# A nanobody against an Enterococcus DUF1093 protein

A threonine sits at the heart of this site, on an exposed strand with an isoleucine to one side and a glutamate to the other. It belongs to our target, a DUF1093 domain-containing protein from Enterococcus.

Target sequence: MKKILVTLGMLILAVGGYFGYKYYANTYQAVTAYALTPEKVPTAHQTVDQSGNKIDGWTSYDYTFEFIKQNGEKEIMTYELSGENVTPFAPNTLIKAEISHTRIVSGPNEIKQSEIPATILAELE

Starting nanobody: AVQLQASGGGFVQPGGSLRLSCAASGFTFSNYGMGWFRQAPGKEREFVSYISSSGDITYYEDSVKGRFTISRDNSKNTVYLQMNSLRAEDTATYYCAALYPGFGGSIREGYDYWGQGTQVTVSS

Every structure here, like every gain, loss or tie, is computed rather than measured. Numbering runs sequentially along each chain, without an antibody scheme.

At the start, the binder's CDR3 loop pairs backbone to backbone with that threonine, Thr78, and with target Ile76 and Glu80, while CDR2 rests against target Thr64. Each round makes substitutions in the parent, the best design so far.

## Round 1

S53R + P101I + G102S is predicted to bind better and becomes the parent. Binder Arg53 forms salt bridges with target Asp62 and Glu80 and a hydrogen bond with His45, where serine only grazed Asp62. Binder Ile101 leans on target Thr78, and Ser102 replaces glycine's backbone pairing with another hydrogen bond to target Glu80. A positive charge suits this acidic patch, though we cannot divide the credit.

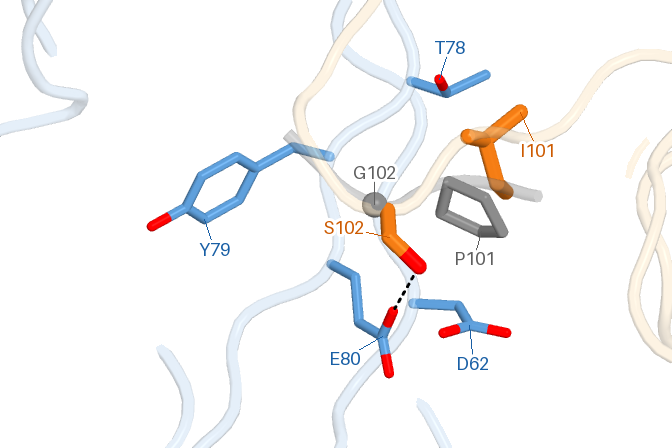
P101I and G102S, with old side chains gray, new ones orange, and target Asp62, Thr78, Tyr79 and Glu80 blue. Only one of the repeated predictions is pictured each time, with dashes for its possible hydrogen bonds; some don't hold up in repeat predictions, and the text doesn't count them.

## Round 2

T28L + I101V + I107L leaves predicted binding about the same, so the parent stays. Binder Leu28 loses threonine's hydrogen bond to target Ser51, Val101 still touches target Thr78, and Leu107 spreads onto target Thr64 and Met77. Gains and losses may cancel.

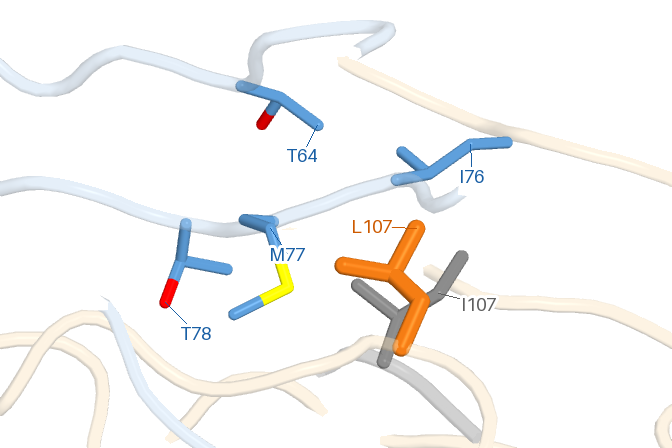
I107L beside target Thr64, Ile76 and Met77.

## Round 3

With T28Y + N31R + G105S, expected binding is essentially unchanged, as is the parent. The binder's CDR1 trades hydrogen bonds to target Asp49, Gln50 and Ser51 for other contacts, including a salt bridge to Glu80. Binder Ser105 preserves glycine's backbone bonds to target Thr78.

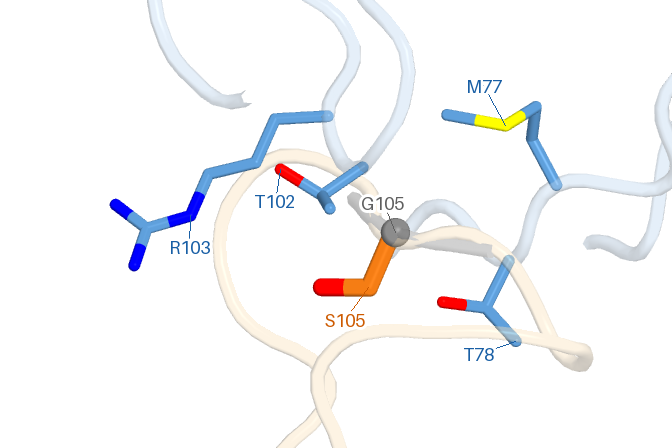
G105S near target Thr78, Thr102 and Arg103.

## Round 4

I101L is predicted to weaken binding and is dropped. Both side chains lie against target Thr78, so the contacts do not explain the difference. Perhaps branching next to the backbone, as in isoleucine and valine, fits better here.

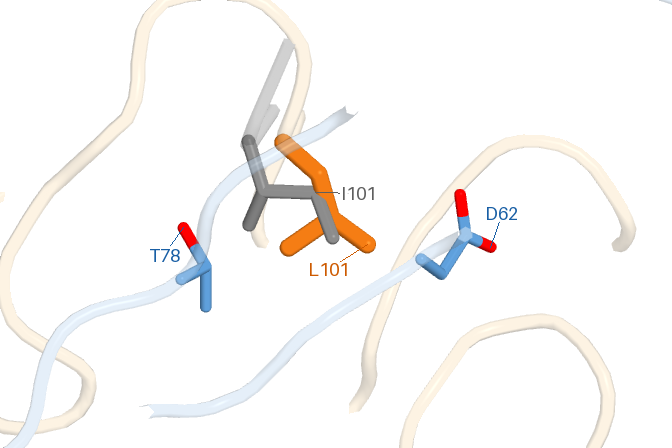
I101L with target Asp62 and Thr78.

## Round 5

D56G + G105L + I107T is a far poorer predicted binder and is discarded. The pose shifts: binder Leu105 pairs with target Ile76 instead of Thr78, and Thr107 moves from target Ile76 to His101. Losing isoleucine's hydrophobic contact may let the loop slip, but no substitution is isolated.

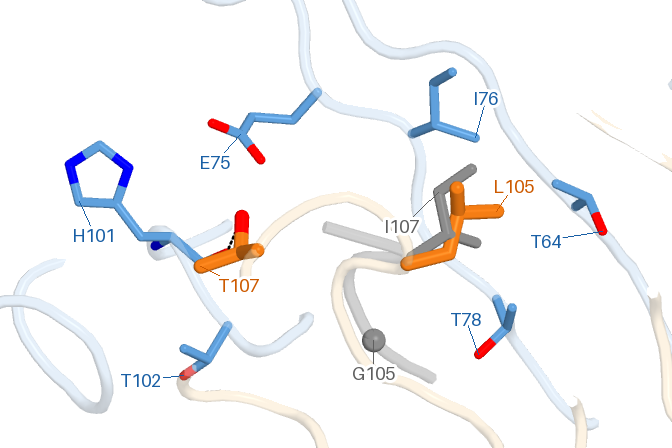
G105L and I107T near target Ile76, Thr78 and His101, with the old binder laid onto the new pose.

## Round 6

S106N is predicted to bind about as well as the parent, which stays. Asparagine retains serine's contacts with target Glu75, Met77 and Thr102 and adds a hydrogen bond to the His101 backbone. That bond may only repay the cost of displacing water.

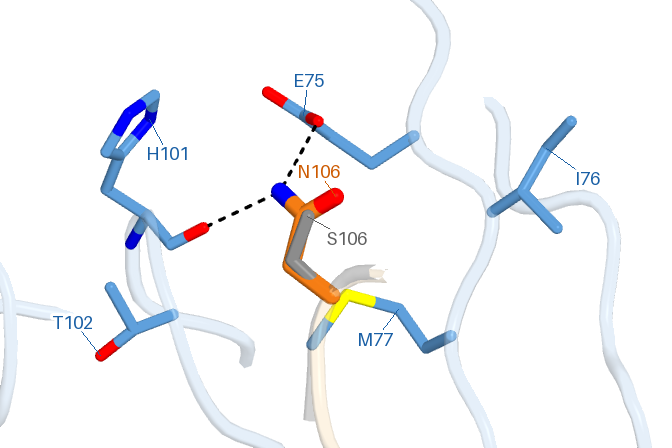
S106N among target Glu75, Met77, His101 and Thr102.

## Round 7

I57T + Y100H + I101D is expected to be a much weaker binder and is set aside. Binder His100 loses tyrosine's hold on target Gln50, and CDR1's hydrogen bonds to that loop disappear. Binder Asp101 gives up the packing against target Thr78, plausibly a poor place for a charge.

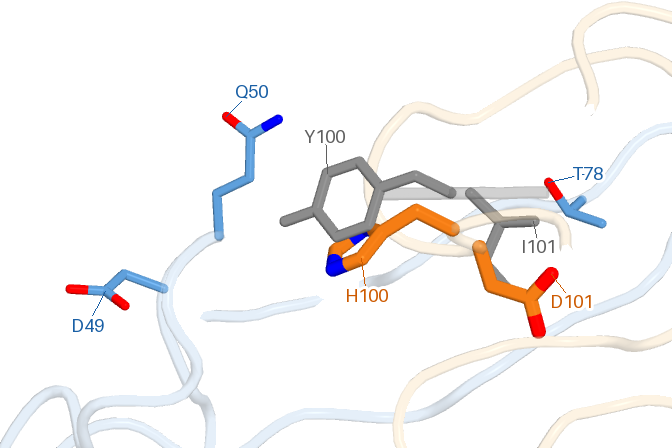
I101D and Y100H with target Asp49, Gln50 and Thr78.

## Round 8

F103R is predicted to bind more tightly, giving us a new parent. Phenylalanine only brushed target Ile104, whereas the binder's arginine lies against the target's own Arg103. Arginines can stack their flat ends, but like charges also repel, so this contact does not clearly explain the gain.

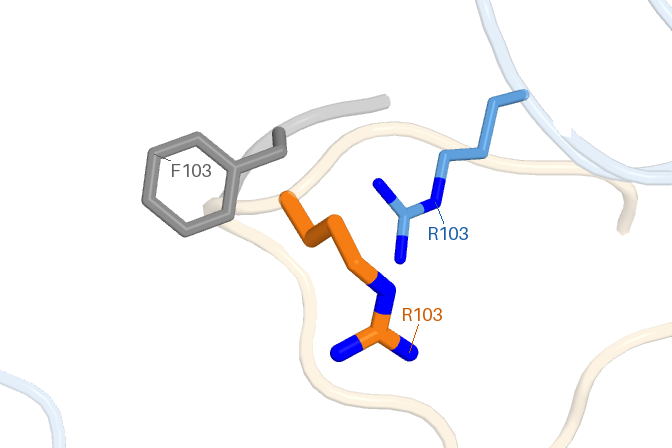
F103R beside target Arg103.

## Round 9

I101N + G104Q + S106L is predicted to bind far worse and goes no further. No reliable pose emerges, so the new contacts are unknown. The substitutions might disrupt the packing on target Thr78, the hydrogen bond to target Glu75, or a loop shape that needs glycine.

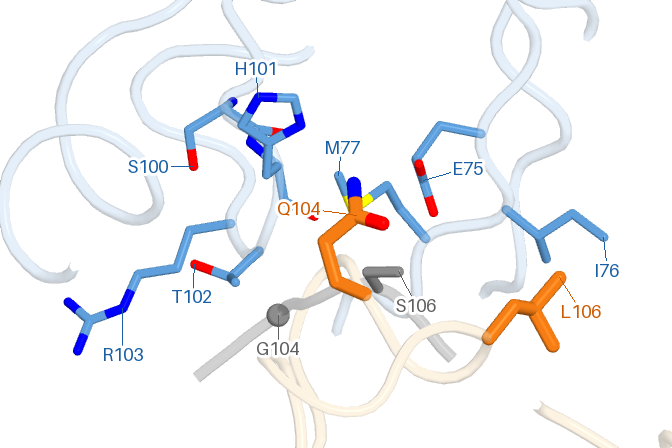
S106L and G104Q laid onto the earlier pose, near target Glu75, Met77 and Thr102.

## Round 10

S102K + S106T + I107M is predicted to weaken binding greatly, and the parent stands. Binder positions 102 and 106 lose their hydrogen bonds to target Glu80 and Glu75, respectively. Binder Met107 still touches target Ile76 but no longer pairs with its backbone. Together these losses probably loosen CDR3.

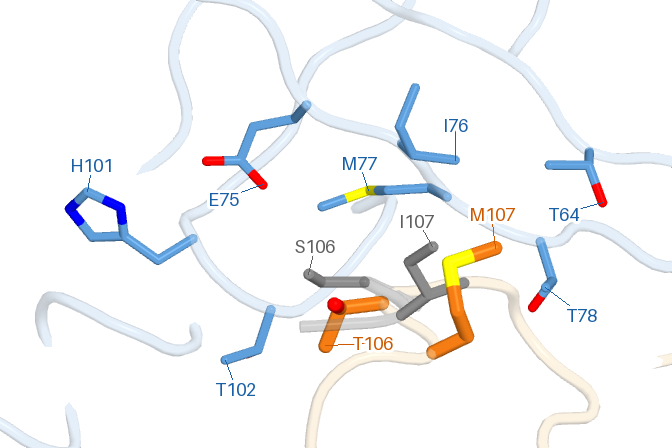
S106T and I107M with target Glu75, Ile76, Thr78 and Thr102.

## Round 11

T28V + Y50F + R53Y gives a much poorer predicted binder, which is not kept. Binder Tyr53 rests on target Asp62 but cannot replace arginine's salt bridges, and Val28 lacks the hydroxyl that bonded to target Ser51. Either loss could matter. Binder position 50 remains peripheral.

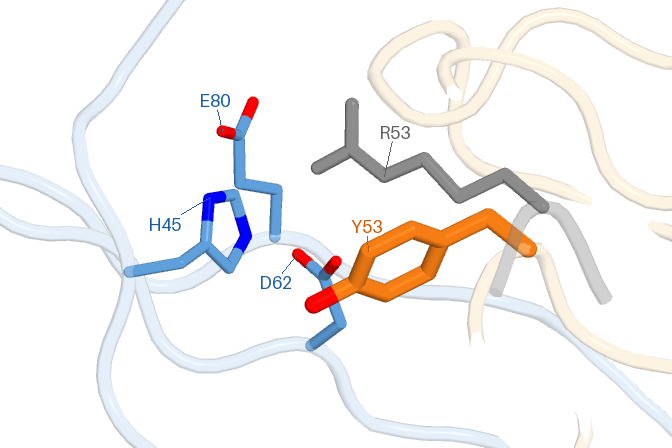
R53Y facing target His45, Asp62 and Glu80.

## Round 12

Y100E makes little difference to predicted binding and is not carried forward. Glutamate, like tyrosine, touches and hydrogen-bonds to target Gln50, although binder Tyr32 and Ser102 lose hydrogen bonds. The aromatic ring seems dispensable.

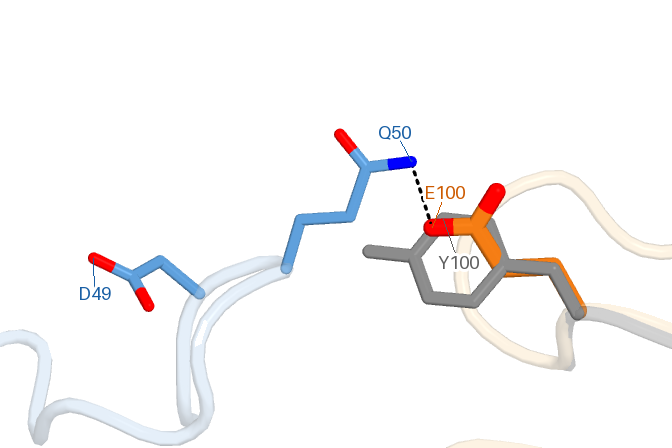
Y100E beside target Asp49 and Gln50.

## Round 13

S102G + R103Y + G105L is expected to be a stronger binder and takes over as parent. Binder Gly102 gives up a hydrogen bond to target Glu80, while Tyr103 removes the like-charge pair and bonds through its backbone to target Thr78. Binder Leu105 keeps the Thr78 pairing and adds contact with target Arg103. Leucine therefore can fit here, despite round 5, though its own contribution is unknown.

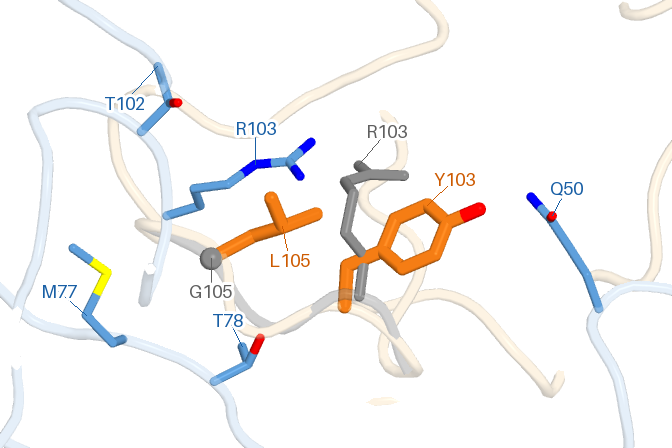
G105L and R103Y near target Gln50, Thr78 and Arg103.

## Round 14

I57Y is predicted to bind much like the parent, which remains. Tyrosine reaches further than isoleucine, covering target Thr64 and bonding to Glu66. Binder Tyr59 loses those same interactions, so one tyrosine apparently just displaces another.

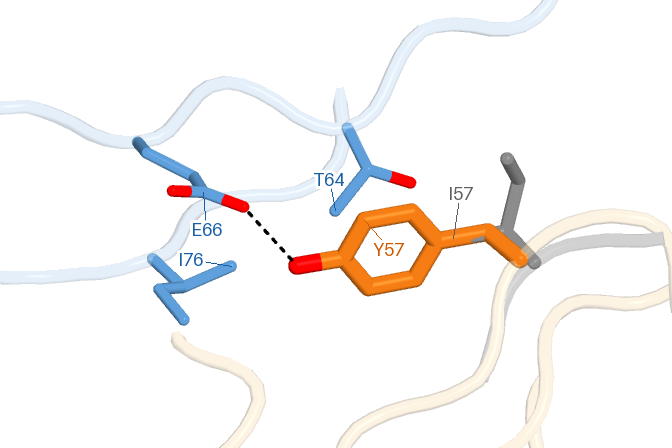
I57Y with target Thr64, Glu66 and Ile76.

## Round 15

Y59R + G104E + G110Q is predicted to bind far more weakly and is dropped. Its placement is too uncertain to read contacts from. In the parent, Tyr59 covers target Thr64, Glu66 and Ile76, and Gly104 pairs with target Ile104. As in round 9, replacing that glycine is one suspect among several.

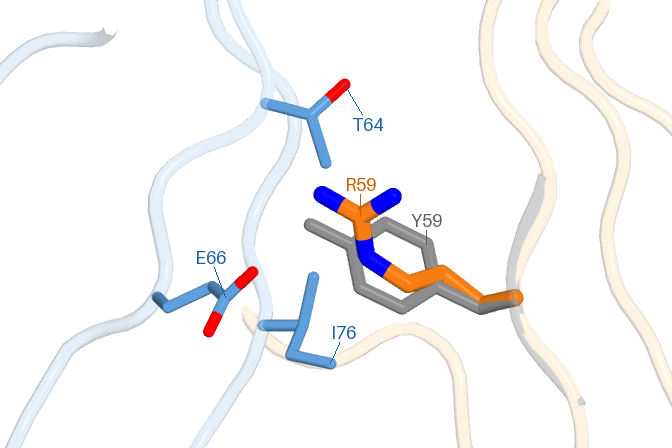
Y59R laid onto the earlier pose, beside target Thr64, Glu66 and Ile76.

## Round 16

L99G alone is predicted to bind far worse, so leucine stays. Glycine abandons the contact with target Thr78, and binder Ile101 loses its packing there too. The leucine likely both covers the threonine and braces CDR3.

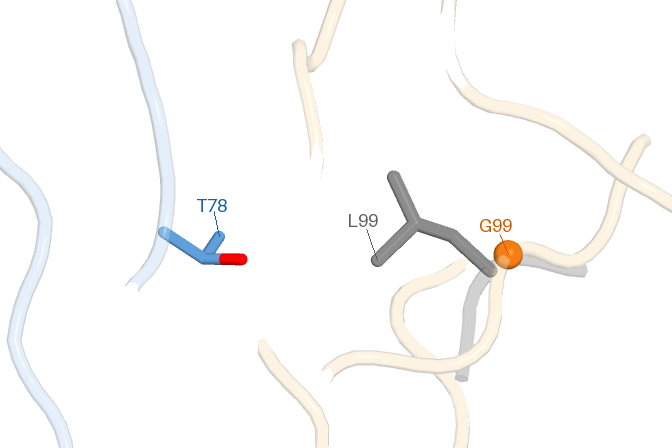
L99G next to target Thr78.

## Round 17

N31Y + Y100F + R108K is a poorer predicted binder and is not adopted. Binder Tyr31 and Phe100 touch the target loop around Gln50 without their predecessors' hydrogen bonds to its backbone. Binder Arg53 also loses its salt bridge to target Glu80. Added packing apparently fails to compensate.

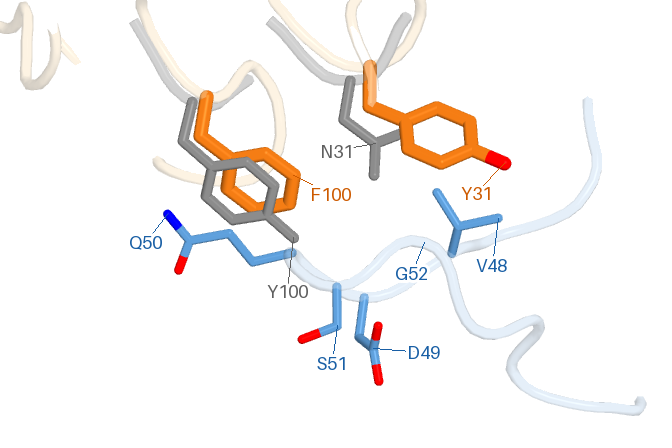
N31Y and Y100F along the target loop from Val48 to Gly52.

## What this target wants

The best design comes from round 13 and is predicted to bind far better than the start. Its net substitutions are S53R + P101I + F103Y + G105L.

Final sequence: AVQLQASGGGFVQPGGSLRLSCAASGFTFSNYGMGWFRQAPGKEREFVSYISRSGDITYYEDSVKGRFTISRDNSKNTVYLQMNSLRAEDTATYYCAALYIGYGLSIREGYDYWGQGTQVTVSS

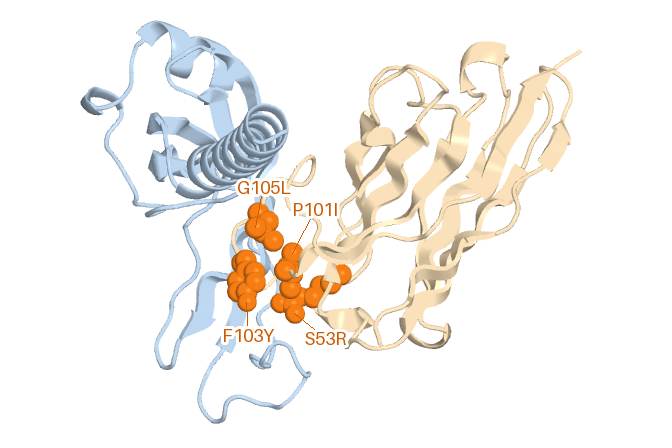
The final complex, with the target pale blue, the binder pale orange, and side chains that differ from the start as orange spheres.

The predictions favor a CDR3 whose backbone, from positions 104 to 107, pairs with target Ile76, Thr78, Thr102 and Ile104. They also favor hydrophobic cover for Thr78 from binder Leu99 and Ile101, each supported by a single substitution. Elsewhere in CDR3, position 103 accepts arginine or tyrosine, 105 has room for leucine, 106 suits serine or asparagine, and 107 suits isoleucine or leucine.

Around that core, the favored binder offers Arg53 to target Asp62 and Glu80, and Tyr59 to target Thr64 and Glu66. Its polar Thr28 and Asn31 bond to the backbone of the target's Gln50 loop.

The predictions argue against glycine at binder position 99 and leucine at 101. More tentatively, because these substitutions came in groups, they disfavor polar residues at 101 and replacing binder Arg53, Tyr59 or Gly104.